A binder for this site has to cover exposed hydrophobic side chains while also satisfying the charged groups, histidines and backbone amides around them, which lose water as the surfaces meet. The target was a DUF3718 domain-containing protein from unclassified Colwelliaceae, and the binder a 67-residue minibinder. Every structure and binding effect described here was predicted by computation, not measured.

Target sequence: MKFTKLSIIALLIGISPATFASQYKFVASDDHPLTKVCVAAVQDNLLRYTRTVKNNGFTYQVIANHLKCNEQNIADFAYSYNSLRTAKFINAYKKNPVSFTEIAQYVPADKAQDIVVIKVSSR

Starting binder: MLKELLKNPKYRKTAKKYIRLLKKAKPKEQKKVLIAFNKFVSENDLDPSIQLDFYDLYKEVKKEKSQ

Predicted starting complex, target first:
């Protein structure tokens, strides 16, 4: 199968996802555990998110329904920064889950060359 | 906020208890008190922002005892 290296479609699919993660640099505004939860929520790392929540004594439900990050509900906050796996997980614990299909349509094609520093606050 | 929790008759006694426990705790026990308070907030479906004021108190107590 020597010509399988020319599966160009597979190569194109494999390149695109990491661009959004590298475009934002998330900086905690303080050392509060809730701010650490907010930062974990936008890194698209479900294991880190779940451990951060549980290790600090919170439930997924109370975080999903009550925590605001940069004045947004934490699920919406995660989704707005393309943290899709974590946003979906958080949304599943909300009393009134939202449709992320509507939110995804507003996420623009990004400025891949720029690093945008995002200051993250749970206050 | 923690102040509003202290004015709520349903939670006032428990909140005062956690504040006392934090102030009496040995340095190695202080984080356990913090986590227990966070669990109390979660179990009662209280706004986790209440923990922000309690965390600030924890930092103050930790500073005082390190001197």

The starting binder engaged mainly through its third and fourth helices. On helix 3, I35, N38 and S42 lay along the target's N56 to T59 stretch, and D45 in the following loop reached target H66 and K95. On helix 4, P48, Q51 and L52 together covered target L34 and F58, while Y55, D56 and K59 met target D31, H32, P33 and R123.

## Variant 1

The K28→S/P48→D/K59→Q variant seemed, in prediction, to bind far less strongly than the starting design. Binder P48 had rested against target L34, F58 and H66, and binder K59 had paired with target D31, whereas K28 on helix 3 had no stable partner. No reliable pose emerged, so the loss could not be traced to one change.

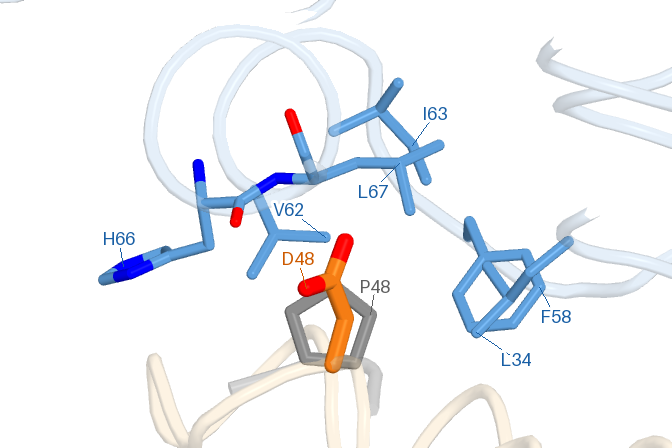
P48→D is overlaid on the earlier pose near target L34, F58 and H66, with the old side chain gray, the new one orange and target residues blue. Each close-up shows one of several predicted models, with close polar atoms joined by dashes; the text follows the consensus of the predictions, so the two can differ.

## Variant 2

With K39→H/P48→M/Y55→K, the computed interaction suffered badly. Binder K39 had only grazed target G57, but the other changes replaced the proline on the hydrophobic patch and the ring lying over target D31, H32 and P33. Whether the flexible replacements found partners was unclear, as the complex was uncertain.

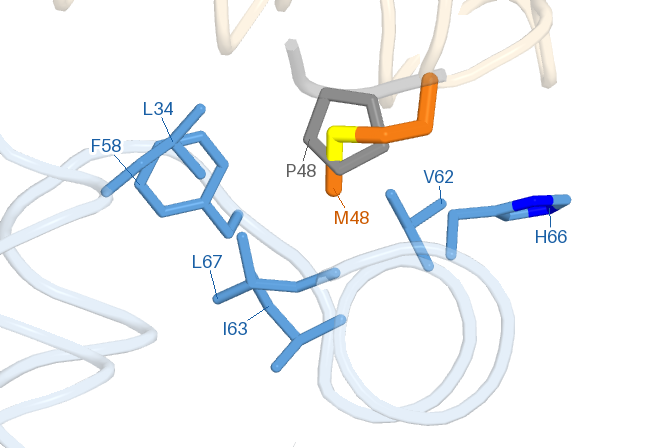
P48→M is shown with target L34, F58 and H66.

## Variant 3

Variant P48→R/L52→R/Y55→F behaved in the model as a compromised binder. Binder R48 retained target H66 but not L34 or F58, and binder F55 kept the ring's packing without its hydrogen bond to the target D31 backbone. Binder R52 hydrogen-bonded to target S122 yet sat close to target R123, where repulsion may have contributed. The salt bridges from binder D45 and D56 also disappeared.

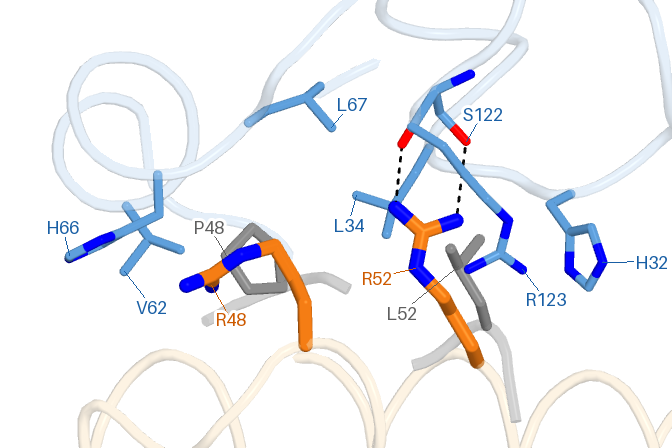
L52→R and P48→R are shown with target L34, H66, S122 and R123.

## Variant 4

The binder with D47→Q/L52→M/K59→R was expected to bind far less avidly than the starting design. Binder D47, in the loop, had merely brushed target H66, while binder L52 had nestled against target H32, L34 and R123. Methionine preserved hydrophobicity and arginine preserved the charge that had faced target D31, yet the variant had no dependable pose. The contacts did not explain why.

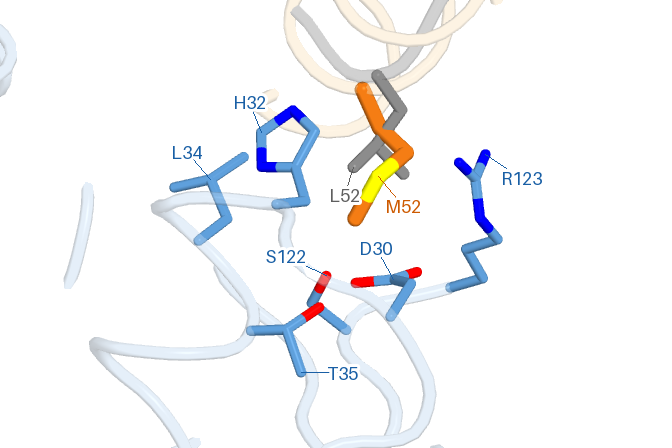
L52→M appears beside target H32, L34 and R123.

## Variant 5

Under S42→W/D45→Q/Y55→T, interaction with the target was predicted to be strongly disfavoured. Binder S42 had hydrogen-bonded to the target T59 backbone, in a space perhaps too tight for tryptophan. The binder also gave up the charge paired with target K95 and the ring over target P33. With its placement unresolved, these costs could not be separated.

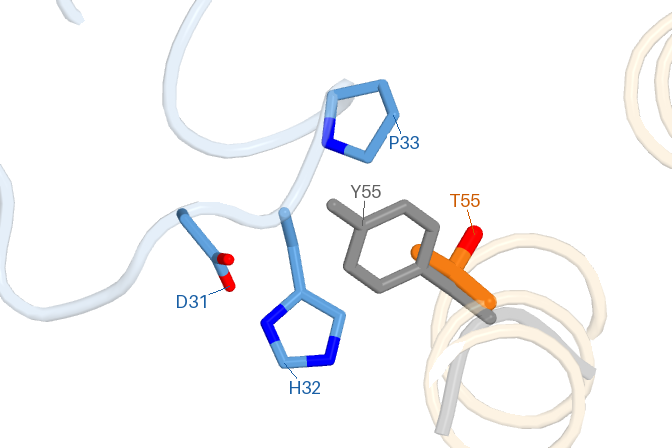
Y55→T is overlaid on the earlier pose beside target D31, H32 and P33.

## Variant 6

The I35→D/S42→F/D45→S variant showed greatly reduced predicted binding. Binder I35, which had leaned on target N56, became charged, and position 42 again received a bulky ring. Serine at binder 45 could not reproduce the salt bridge to target K95. Any of these might account for the lack of a credible pose.

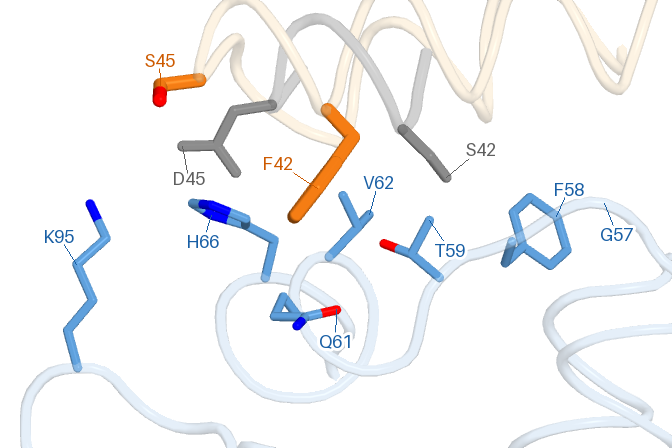
S42→F and D45→S are shown with target F58, T59, H66 and K95.

## Variant 7

The modelled I35→Q/I50→L/L52→K variant appeared to bind much less strongly than the starting design. Binder I50 had made no lasting contact, but I35 and L52 had both supplied nonpolar packing. Lysine at 52 may have been repelled by target R123, as suspected for arginine, although no trustworthy structure was available to show it.

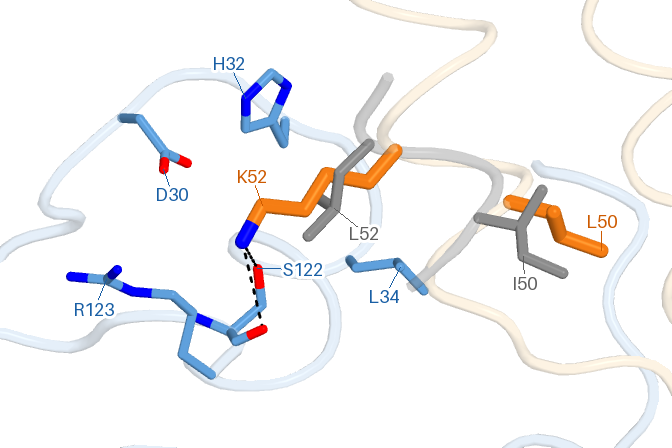
L52→K and I50→L are drawn with target H32, L34 and R123.

## Variant 8

The predicted interaction between the target and the I35→E/P48→G/S49→I variant suffered severely. Binder S49 had no regular partner, whereas I35 had touched target N56 and P48 the hydrophobic patch. Glycine offers no side chain for packing and may have loosened the start of helix 4. The new contacts could not be established.

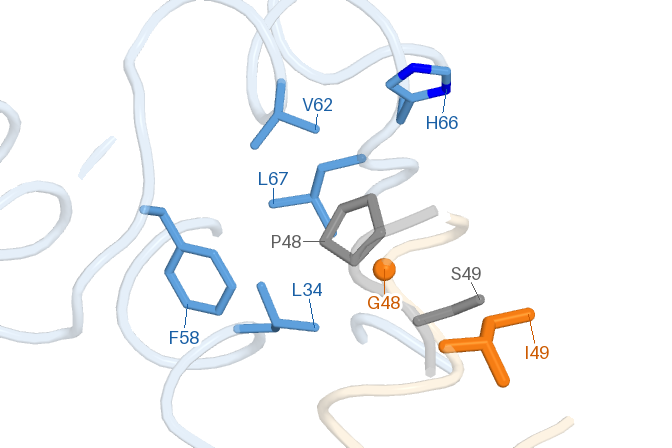
P48→G and S49→I are overlaid on the earlier pose near target L34, F58 and H66.

## Variant 9

Variant D45→S/D47→E/D56→E was computed to be a heavily compromised binder. Binder D56 had hydrogen-bonded to target H32 and formed a salt bridge with target R123. Glutamate keeps the charge but reaches farther, which may have upset that geometry. The binder carboxylate serving target H66 and K95 went too, and no clear pose remained.

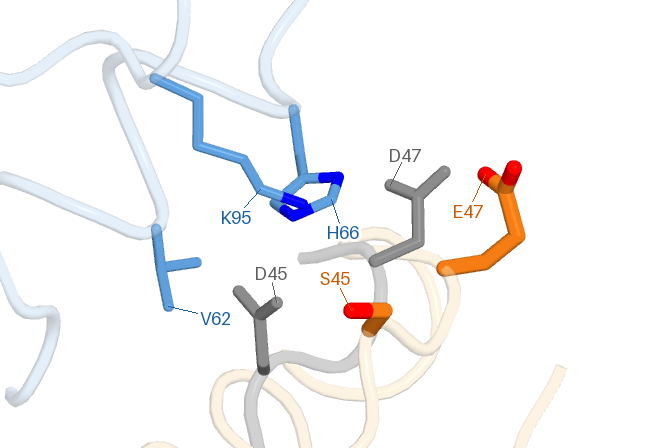
D45→S and D47→E appear with target V62, H66 and K95.

## Variant 10

The binder with K39→I/D45→A/L52→I was predicted to bind much less avidly than the starting design. Alanine at binder 45 could make neither polar link to target H66 and K95. Isoleucine at 52 branches nearer the backbone than leucine and might have fitted target L34 differently, but the complex was too uncertain to tell.

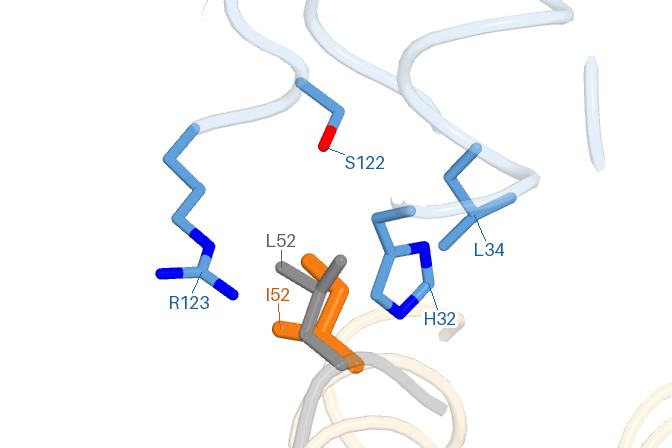
L52→I is shown beside target H32, L34 and R123.

## Variant 11

Under P48→D/Y55→S/K59→Q, the modelled interaction was strongly favoured, and all three changes were carried forward. The binder shifted on the target. Its D48 left target L34 and F58 to hydrogen-bond with T59 and lie against V62. The small binder S55 now met target F58, and binder Q59 replaced the salt bridge to target D31 with a hydrogen bond while resting on target H32.

Elsewhere, binder K31 gained a hydrogen bond to target N56, binder Q51 gained one to the target T59 backbone, and binder I35 reached target N55. Binder N38 and S42 lost some packing, and D45 its hydrogen bond to target H66. Variant 1 had shared P48→D/K59→Q, so their value evidently depended on context. Removing the tyrosine may have allowed the shift, though the two variants also differed at binder position 28.

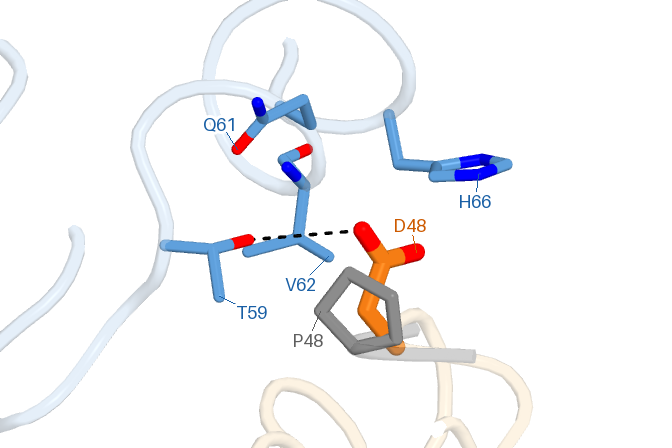
P48→D is shown, with the two binders superimposed, near target T59, V62 and H66.

## Variant 12

The Q51→L/S55→A/Y58→N variant showed far weaker computed binding than the best design so far. Binder Q51 had hydrogen-bonded to the backbone of target G57 and T59, which a leucine side chain cannot do, and L51 lay against target V62 instead. Binder A55 still touched target F58, but binder N58 lost the tyrosine's contact with target P33, and K31 and I35 on helix 3 let go of target N56. The missing backbone bonds were one plausible cause.

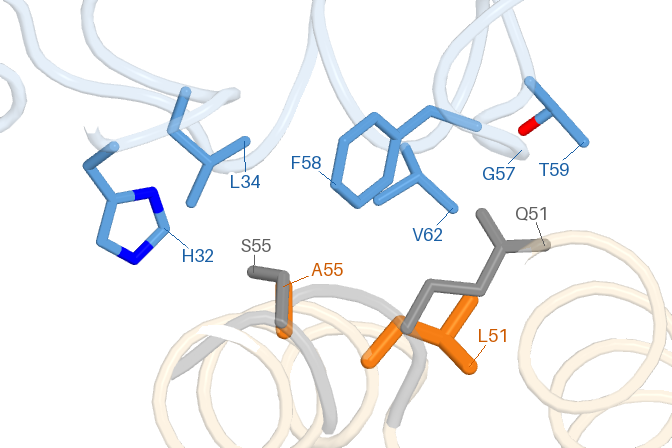
Q51→L and S55→A are drawn with target G57, F58, T59 and V62.

## Variant 13

In prediction, the Q30→L/I50→L/S66→A variant seemed to bind more strongly than the best design so far, and its changes were kept. None of these binder positions, on helices 3 and 4, held a steady target contact before or after. The only gain was packing of binder K31 against target N56, so contacts explained little. Leucine and alanine favour helices and may have steadied the fold.

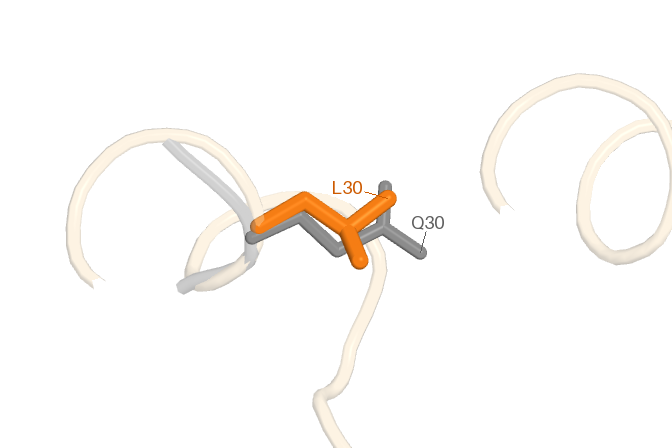
Q30→L is shown with no target residue near enough to draw.

## Variant 14

With Q51→T/S55→W/Q59→K, the predicted interaction suffered greatly relative to the best design so far. Threonine at binder 51 was probably too short to reach the backbone of target G57 and T59, and tryptophan may have crowded target F58 where serine had fitted. The amide bonded to target D31 was also replaced. No convincing pose was found to test these readings.

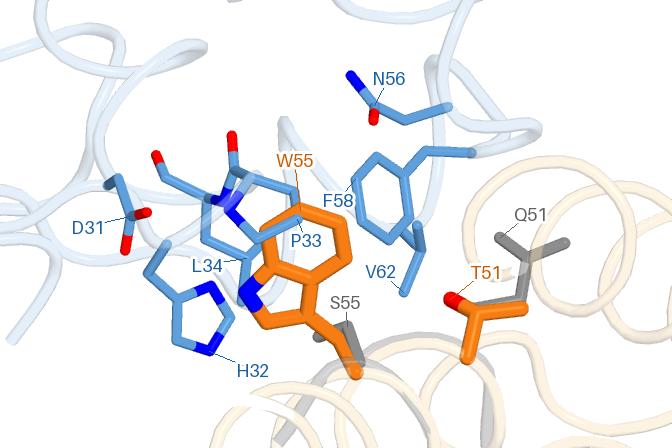
S55→W and Q51→T are overlaid on the earlier pose near target H32, L34 and F58.

## Variant 15

Variant I35→Q/Q51→R/Q59→Y behaved computationally as a much poorer binder than the best design so far. Binder R51 kept the backbone bond to target G57 but lost the one to T59 and the packing against F58. Binder Q35 scarcely reached target N55, where isoleucine had covered both N55 and N56. Binder Y59 spread over target D30 to H32 and bonded to the D31 backbone, apparently without compensating.

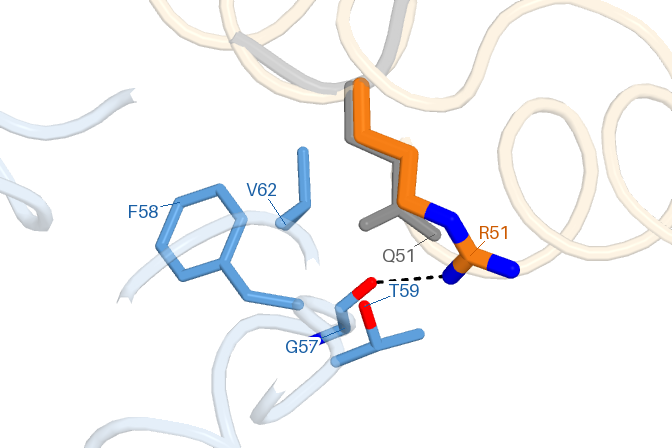
Q51→R appears beside target G57, F58 and T59.

## Variant 16

The binder with Q51→T/D56→N/Q59→K was expected to bind far less avidly than the best design so far. Its T51 made neither backbone bond, and its neutral N56 lost the links to target H32 and R123. Binder K59 bonded to target S122 instead of D31, bringing its positive charge near target R123. New contacts, including binder L30 against target P33, seemingly could not offset this and the looser hold on target N55 and N56.

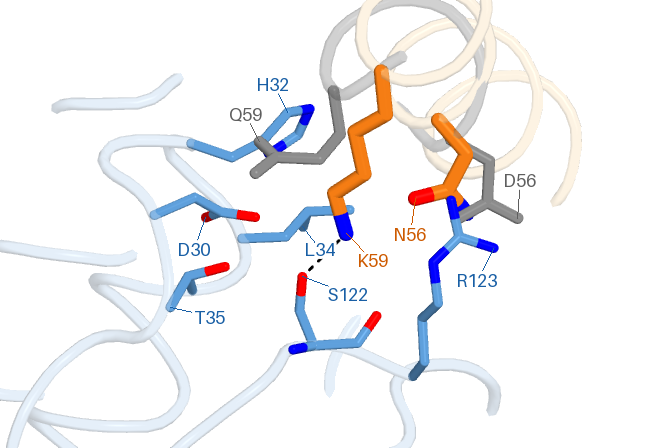
Q59→K and D56→N are shown, with the two binders superimposed, near target H32, S122 and R123.

## Variant 17

Under N38→Y/D48→H/Q59→R, computed binding was sharply disfavoured against the best design so far. Binder N38 and D48 had hydrogen-bonded to the backbone of target N56 and V62 respectively, and binder Q59 to target D31. Larger side chains may have been unable to keep these close polar contacts, though the variant could not be placed reliably.

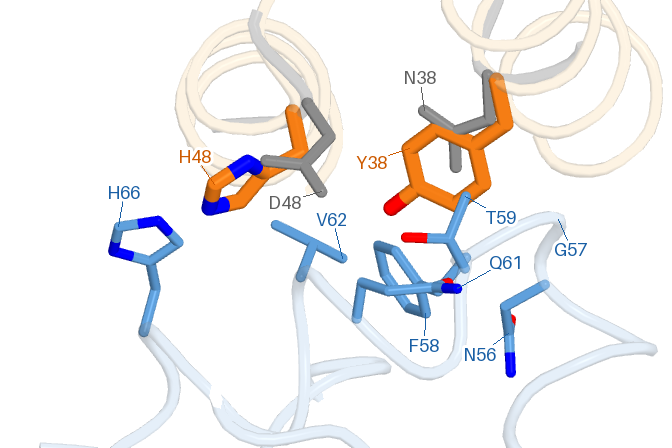
N38→Y and D48→H are overlaid on the earlier pose near target N56, G57 and V62.

## Variant 18

The S49→Y/Q51→D/K62→A variant showed much lower predicted binding than the best design so far. Binder S49 had only skimmed target V62, while binder K62 had formed a salt bridge with target D31, albeit near target K36. Aspartate at binder 51 lacks glutamine's reach and its hydrogen-bond donor, a possible liability beside the target backbone. The new arrangement remained undefined.

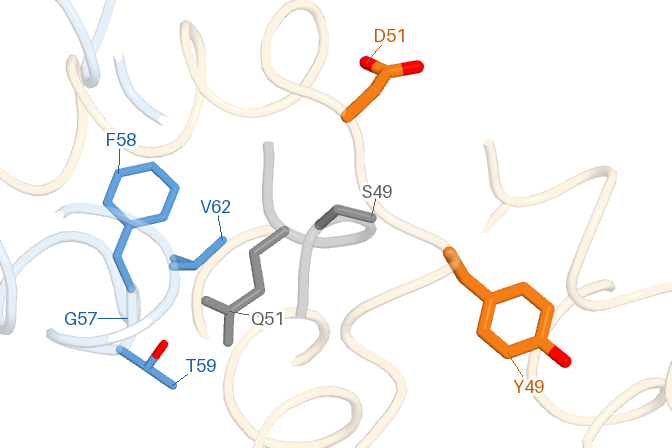
Q51→D and S49→Y are overlaid on the earlier pose near target G57, T59 and V62.

## The final design and what the target favours

The best design overall was variant 13, which carried Q30→L/P48→D/I50→L/Y55→S/K59→Q/S66→A. It had a confidently modelled interface and was predicted to bind far better than the start.

Final binder: MLKELLKNPKYRKTAKKYIRLLKKAKPKELKKVLIAFNKFVSENDLDDSLQLDFSDLYQEVKKEKAQ

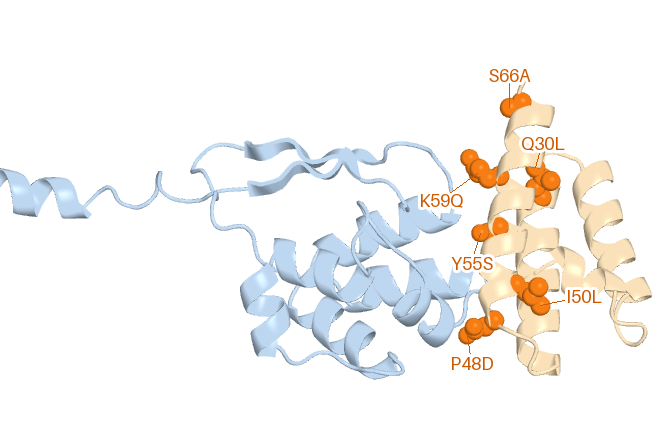
The whole final complex is shown with the target pale blue, the binder pale orange and the side chains that differ from the start as orange spheres.

The predictions favoured a compact hydrophobic centre ringed by hydrogen bonds. Binder L52 covered target L34, F58, V62 and H66, with a small serine at binder 55 beside target F58. Glutamine at binder 51 gripped the backbone of target G57 and T59, and the short polar binder residues N38 and D48 added further backbone bonds. On one flank, binder K31 and nonpolar I35 held the target's N55 and N56 region. On the other, acidic binder D56 paired with target H32 and R123, aromatic binder Y58 covered target P33, and binder Q59 and K62 offered an amide and a positive charge to target D31.

The predictions argued against replacing binder Q51, L52, I35 or D56, placing positive charge near target R123, or adding bulk at binder 38, 42 or, in the shifted pose, 55. Since every variant combined three changes, these preferences were inferences about combinations, and a change that accompanied a loss in one setting could accompany a gain in another.